Side-chain substitutions in a minibinder against UreE

The surface covered by this binder, on the urease accessory protein UreE from Weeksellaceae, consists of one face of a helix and the loops nearby. It offers small alanines, exposed aromatic rings and a pair of leucines, bordered by charged side chains. The binder, 70 residues long, lays two helices across it.

Target sequence: MENQLVIIDEIQSKTEEVENILDQLTIEWFEIRKQKITRKTTAGLTLELRLQTKNEWQNGDRLFHENKLIALVYIKPCLCIQFSAKSKSDAADFCYFVGNRHLPIYWKNDDDNQLLLPYDGRMYEQLLTRYQDKIQLVEAQLISEFLLKNLVKN

Starting binder: MKKKKKKKKKKEKIKKLLKRQIRSLEEILKELKKKAEKSKDPDDREGYRQVIAYLKGFLNELKEKLRDLE

Modelled complex:
Amino acid sequence: MENQLVIIDEIQSKTEEVENILDQLTIEWFEIRKQKITRKTTAGLTLELRLQTKNEWQNGDRLFHENKLIALVYIKPCLCIQFSAKSKSDAADFCYFVGNRHLPIYWKNDDDNQLLLPYDGRMYEQLLTRYQDKIQLVEAQLISEFLLKNLVKN
Amino acid sequence: MKKKKKKKKKKEKIKKLLKRQIRSLEEILKELKKKAEKSKDPDDREGYRQVIAYLKGFLNELKEKLRDLE
Repeated sequence: MENQLVIIDEIQSKTEEVENILDQLTIEWFEIRKQKITRKTTAGLTLELRLQTKNEWQNGDRLFHENKLIALVYIKPCLCIQFSAKSKSDAADFCYFVGNRHLPIYWKNDDDNQLLLPYDGRMYEQLLTRYQDKIQLVEAQLISEFLLKNLVKN
Repeated sequence: MKKKKKKKKKKEKIKKLLKRQIRSLEEILKELKKKAEKSKDPDDREGYRQVIAYLKGFLNELKEKLRDLE
């Protein structure tokens, strides 16, 4: 296995086509706006990526070098707090409570009754107290296509 | 042929998802406005206004994404 650097020169969005590519470049959900990433793939290739014209890295982004597909971007699943809303009034209350704490909120895939945020121990305790059985811990991908709100400011 | 048809089908699924997200967000905004009107605490009212403003901004982004697919 070689210790070479491959500079990704083209990025294409994922397609519905099943890509028979086994190699992945793994990133965390909070890294999707990093301008430059230098990282080893699952197979051990060191890649250098730059956002170019994109605003964010997306799950399934196809990474090319000289017109050859090298790897797919994989956003690592993480521990999440799941809120199961019973109504839109429920969801609004949750958005206000979490939004007032400057934390991101996501829809769980295409299920608009399930809301997610990344795990935080203090927030988890507060949410359990307020919402009880509507709160569950799950492992999920936090993908920007399902971002409902990002109130995190520095 | 098959590839072309599958690409069009995926585009329609994305449109359907965006429409659902927009509708859900509009309903959430409606409920937030109701809760803000009922709140008597000035700090809570300001908090509602901030959340409403951010969600309105995101709603506009979703609508633009949907427009770009038309």

All structures and outcomes here are computed, and none has been checked by experiment. Each mutant is built from and compared with the parent, the best design so far. Substitutions are always in the binder.

The p.Ile28Trp mutant is predicted to lose much of the parent's binding strength. Ile28, on the binder's first helix, rests against Ala91 and Ala92 of the target, whereas the tryptophan mutant cannot be placed reliably. Alanines let a partner helix approach closely, and probably leave too little room for an indole ring.

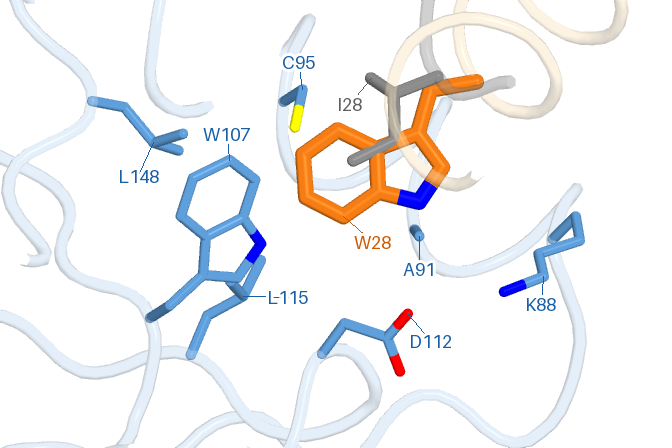
The p.Ile28Trp substitution near target Ala91, Cys95 and Trp107, with the old side chain gray, the new one orange and target residues blue. Throughout, dashed lines are the polar contacts of just the one model drawn; the text goes by what most predictions agree on, which may be fewer bonds.

With p.Tyr48Trp in place, predicted binding falls. Both rings lie against target Tyr96 from the second helix. The mutant even adds contacts elsewhere, including salt bridges from binder Lys6 and Lys13 to target Glu17 and Glu16, so the contacts do not explain the loss.

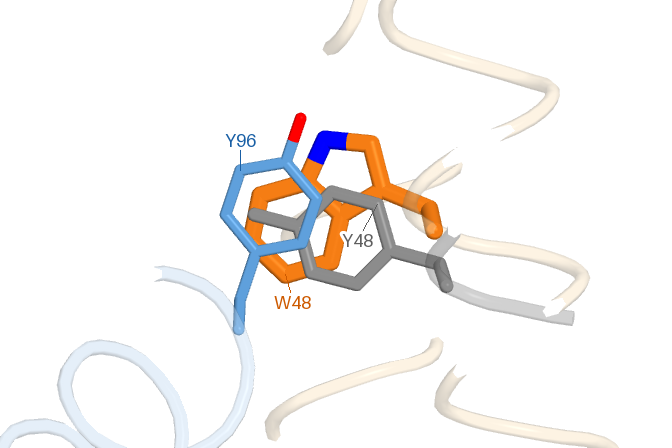
The p.Tyr48Trp substitution beside target Tyr96.

In the computational screen, p.Glu27Tyr is predicted to weaken binding greatly. Binder Glu27 lies along target Lys88, but with tyrosine no dependable arrangement of the complex emerges. A negative charge beside the lysine may matter even without a salt bridge, or the ring may be too bulky.

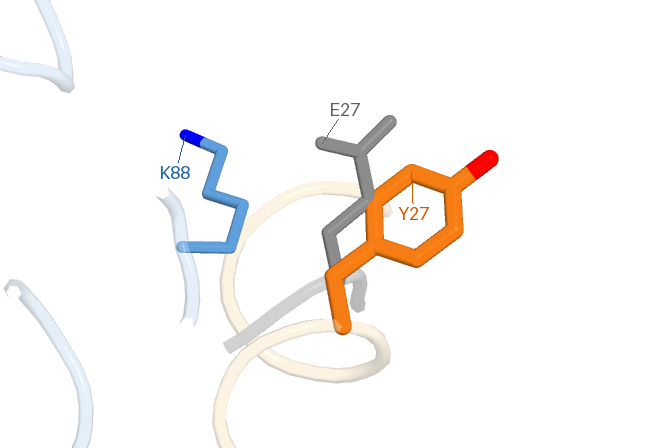
The p.Glu27Tyr substitution beside target Lys88.

Judged against the parent, p.Leu25Ile confers diminished binding in the model. Leu25 only grazes target Trp107 and Leu148, and isoleucine packs against both. Binder Tyr54 also reaches target Asn150, but binder Ser24 loses its hydrogen bond to target Lys88. Branching next to the backbone may shift the first helix, trading one contact for another.

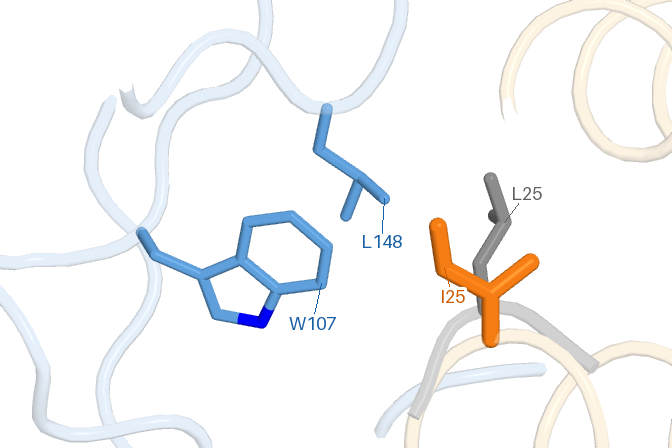
The p.Leu25Ile substitution near target Trp107 and Leu148.

On this prediction, p.Leu32Val/p.Leu55Tyr would make binding far weaker. In the parent, Leu32 covers target Ala92, while Leu55, on the second helix, meets target Leu148 and Lys149. The double mutant has no reliably modelled position. Shortening one side chain and enlarging another could spoil the fit, but this result cannot apportion the blame.

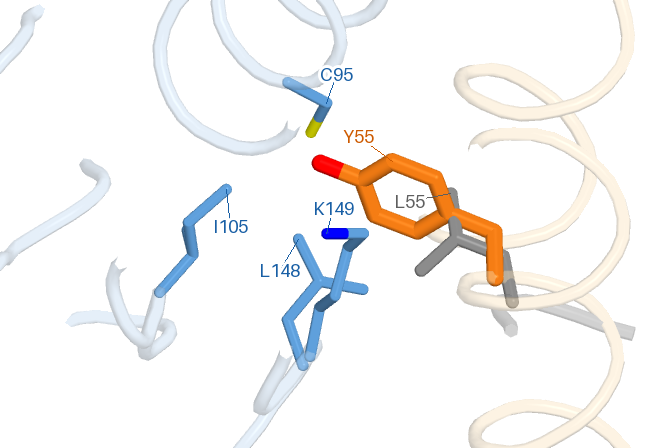
The p.Leu55Tyr substitution near target Cys95, Leu148 and Lys149, with the mutant superimposed on the parent's pose.

The modelled interaction of p.Leu55Tyr alone loses strength against the parent. Tyrosine retains leucine's contacts with target Leu148 and Lys149, touches target Cys95 and hydrogen-bonds to its backbone. Binder Ile28 also reaches that cysteine. The cost of accommodating a large, polar-tipped ring may outweigh these gains. The loss is smaller than in the double mutant, suggesting that Val32 adds to the damage there.

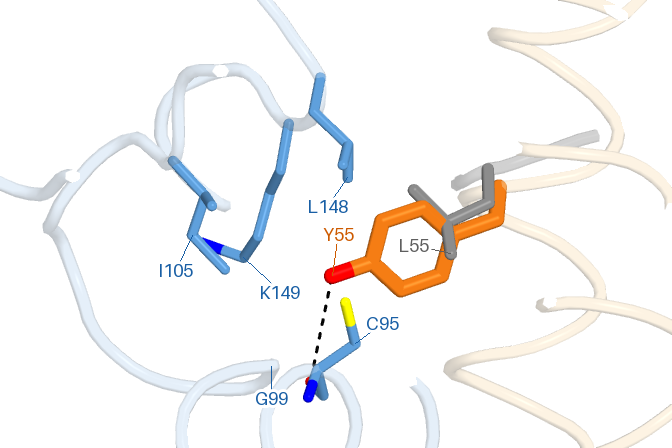
The p.Leu55Tyr substitution near target Cys95, Gly99, Leu148 and Lys149.

With p.Glu31Ala in place, expected binding drops steeply. Binder Glu31 packs against target Lys88 and Ser89, whereas alanine scarcely reaches these or Ala92. Truncation removes both length and a charge complementary to the lysine, and either could matter.

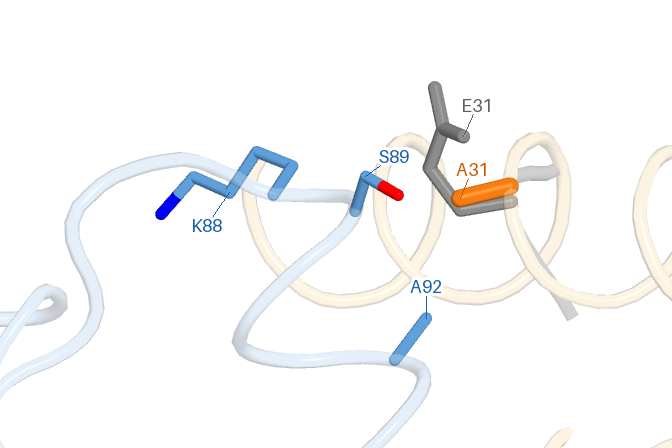
The p.Glu31Ala substitution near target Lys88, Ser89 and Ala92.

The p.Glu31Asp substitution is predicted to weaken binding severely. Aspartate stays against target Ser89 and hydrogen-bonds to its backbone, but no longer packs with Lys88. Binder Lys35 also loses its packing with that serine, while binder Glu61 gains a salt bridge to target Lys149. Charge alone seems insufficient at position 31, where glutamate's extra methylene provides reach.

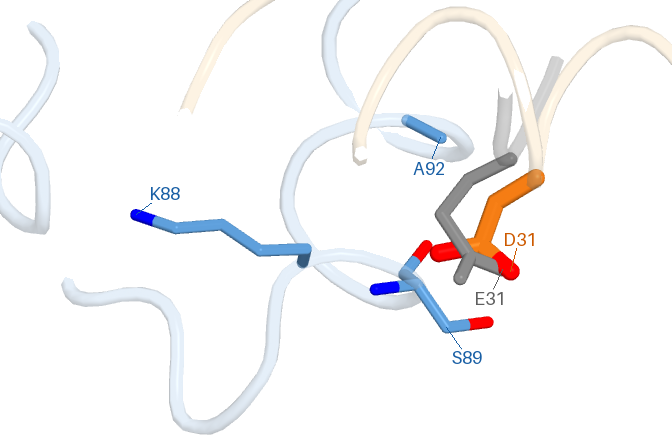
The p.Glu31Asp substitution near target Lys88, Ser89 and Ala92.

Against the parent, p.Leu17Phe confers poorer predicted binding. Leu17, on the first helix, touches target Asp110 and Phe146, and phenylalanine adds Glu145. The hydrogen bond from binder Ser24 to target Lys88 disappears, however, so the larger ring may nudge the helix out of place.

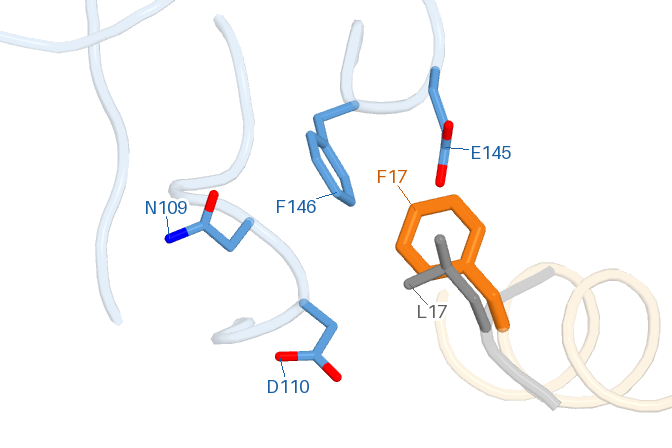
The p.Leu17Phe substitution near target Asp110, Glu145 and Phe146.

By this calculation, p.Leu55Ile would make binding much weaker. Leucine's packing against target Leu148 and Lys149 gives way to a complex that cannot be modelled with confidence. The two side chains are isomers, which points to shape: isoleucine branches nearer the backbone and suits a helix less well.

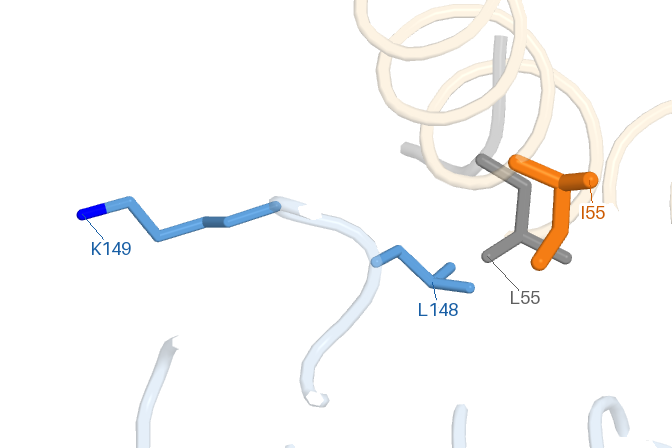
The p.Leu55Ile substitution beside target Leu148 and Lys149.

The p.Leu55Ala mutant loses a great deal of predicted strength. Alanine gives up the contacts with target Leu148 and Lys149 and merely brushes Leu151. Binder Tyr54 gains a hydrogen bond to the backbone of target Lys153, and binder Glu61 a salt bridge to target Lys149, but these apparently cannot replace the lost packing.

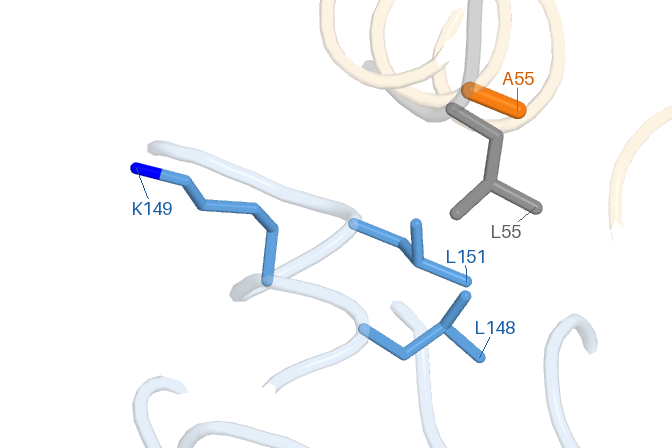
The p.Leu55Ala substitution near target Leu148, Lys149 and Leu151.

With p.Phe58Val in place, computed binding declines. Phe58, on the second helix, covers target Leu147 and Leu148, while valine hardly reaches Leu147. Binder Tyr54 picks up packing with target Leu148 and a hydrogen bond to the backbone of Lys149, yet valine is probably too short for this nonpolar patch.

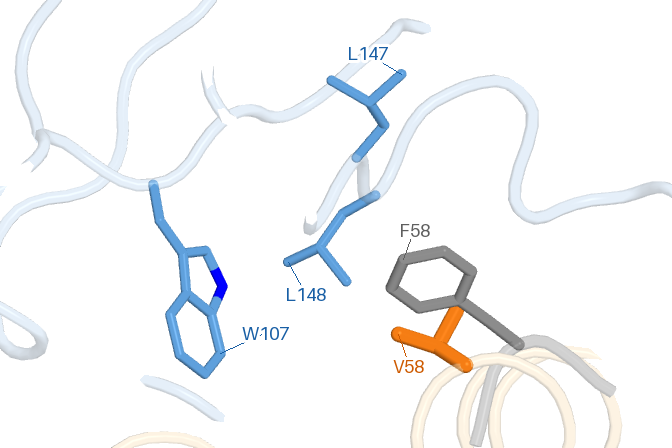
The p.Phe58Val substitution near target Trp107, Leu147 and Leu148.

In the screen, p.Lys35Met is predicted to strengthen binding. Lys35, on the first helix, hydrogen-bonds to target Ser89 and packs against Ser89, Ala92 and Asp93. Methionine keeps only the packing with the last two. An uncharged chain of similar length may cover the alanine without the cost of stripping water from a charged group. This mutant becomes the parent.

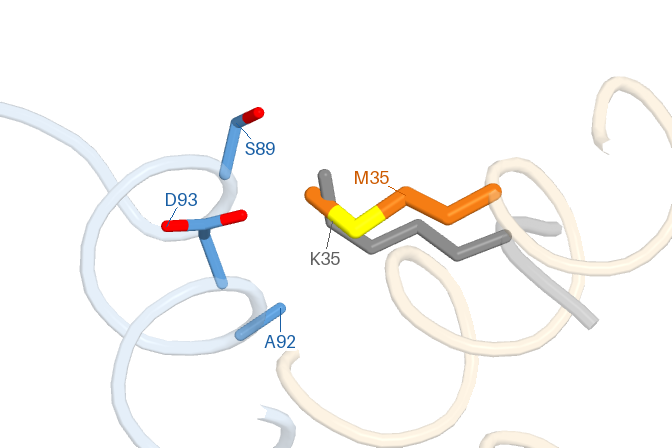
The p.Lys35Met substitution near target Ser89, Ala92 and Asp93.

Judged against this parent, p.Asp44Asn/p.Tyr54Glu confers improved binding in the model. Both positions lie on the second helix. Asp44, which hydrogen-bonds to target Tyr96 in the starting design, makes only glancing contact in the current parent, and asparagine restores the bond. Tyr54 here hydrogen-bonds to target His102, whereas glutamate forms a salt bridge with target Lys149. Binder Leu55 also regains its packing with that lysine. Either substitution could account for the gain, and both are carried forward.

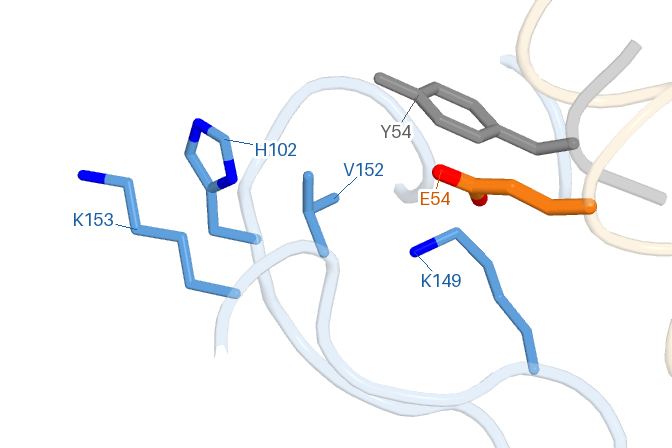
The p.Tyr54Glu substitution near target His102, Lys149, Val152 and Lys153.

On this prediction, p.Met35Gln/p.Tyr48Phe would make binding weaker. Glutamine exchanges methionine's packing against target Ala92 and Asp93 for a hydrogen bond to the backbone of Ser89. Phenylalanine, like tyrosine, rests against target Tyr96. The lost packing is a plausible cause, but the missing hydroxyl at position 48 may also contribute.

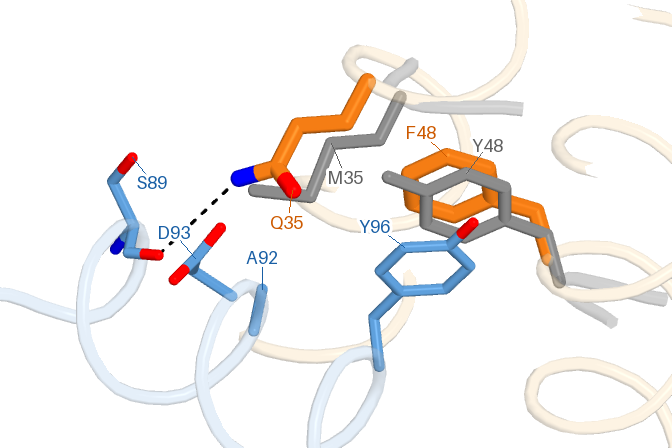
The p.Met35Gln/p.Tyr48Phe substitutions near target Ser89, Ala92, Asp93 and Tyr96.

The modelled interaction of p.Glu31His loses strength against the parent. Histidine touches target Lys88 and Ser89, as glutamate does, but carries no negative charge. Taken with the alanine and aspartate mutants, this suggests that position 31 benefits from reach and charge together.

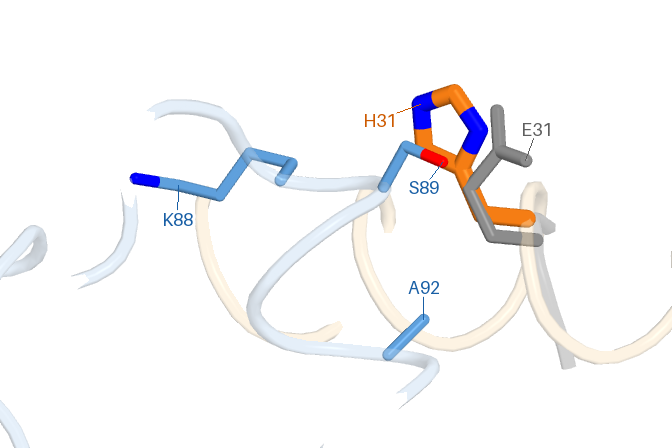
The p.Glu31His substitution near target Lys88, Ser89 and Ala92.

With p.Phe58Met in place, predicted binding rises. Phe58 in this parent touches target Leu147, Leu148 and Asn150, and methionine keeps the two leucines. Unlike valine it is long enough to reach both, and its flexibility may let it fit them better than a rigid ring. Met58 is retained in the new parent.

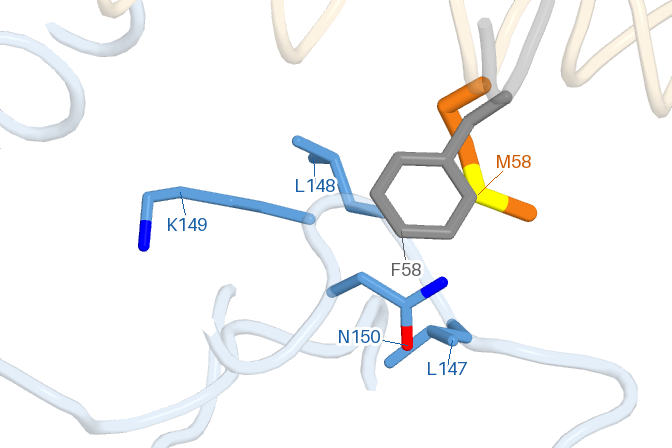
The p.Phe58Met substitution near target Leu147, Leu148, Lys149 and Asn150.

The p.Leu69Ala substitution is predicted to leave binding essentially unchanged. Neither side chain, at the end of the second helix, makes lasting contact with the target, which probably explains the indifference. The parent keeps its leucine.

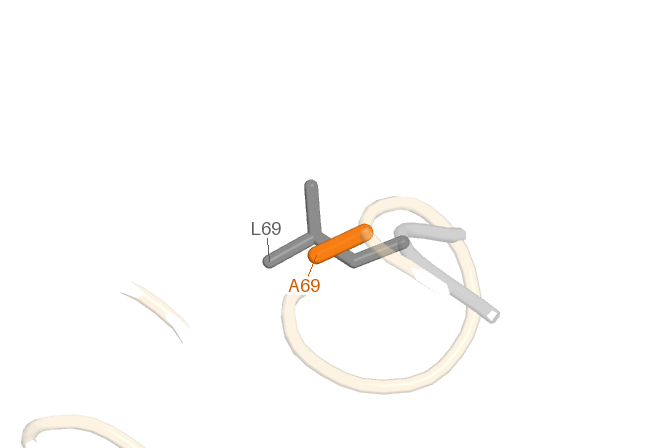
The p.Leu69Ala substitution, with no target residue close enough to be drawn.

The best design overall is p.Lys35Met/p.Asp44Asn/p.Tyr54Glu/p.Phe58Met. Its interface is modelled with confidence, and its predicted binding is far better than that of the starting design.

Final binder: MKKKKKKKKKKEKIKKLLKRQIRSLEEILKELKKMAEKSKDPDNREGYRQVIAELKGMLNELKEKLRDLE

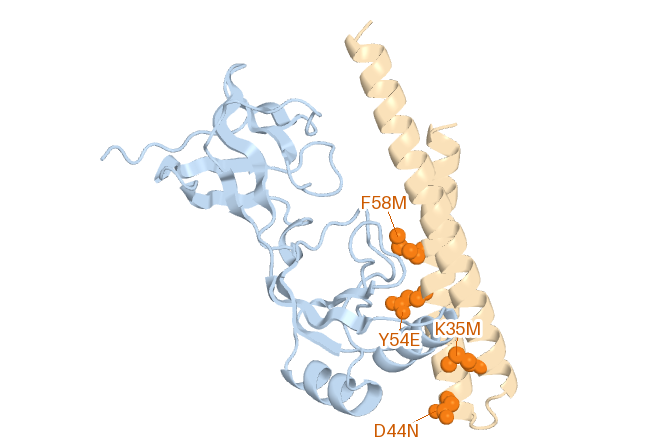
The whole final complex, with the target pale blue, the binder pale orange and side chains that differ from the start shown as orange spheres.

Against this target, the predictions favor nonpolar side chains of the right shape with a few polar partners around them. Binder Ile28, Leu32 and Met35 cover the alanine face around target Ala92. Binder Leu25, Leu55 and Met58 gather around target Leu148, with position 55 preferring leucine to every alternative tried and position 58 a long, flexible chain. Target Lys88 is best flanked by glutamates at binder positions 27 and 31. Binder Tyr48 and Asn44 meet target Tyr96, and binder Glu54 pairs with target Lys149, although Asn44 and Glu54 are supported only as a pair. Binder Arg20 and Gln21, never varied, hydrogen-bond to the backbone of target Asp110 and Glu145.

The predictions disfavor larger aromatic side chains at binder positions 17, 27, 28, 48 and 55, branching next to the backbone at 25, 55 and 58, and shortening at 31 and 55. They also show that an added contact or hydrogen bond need not improve a design.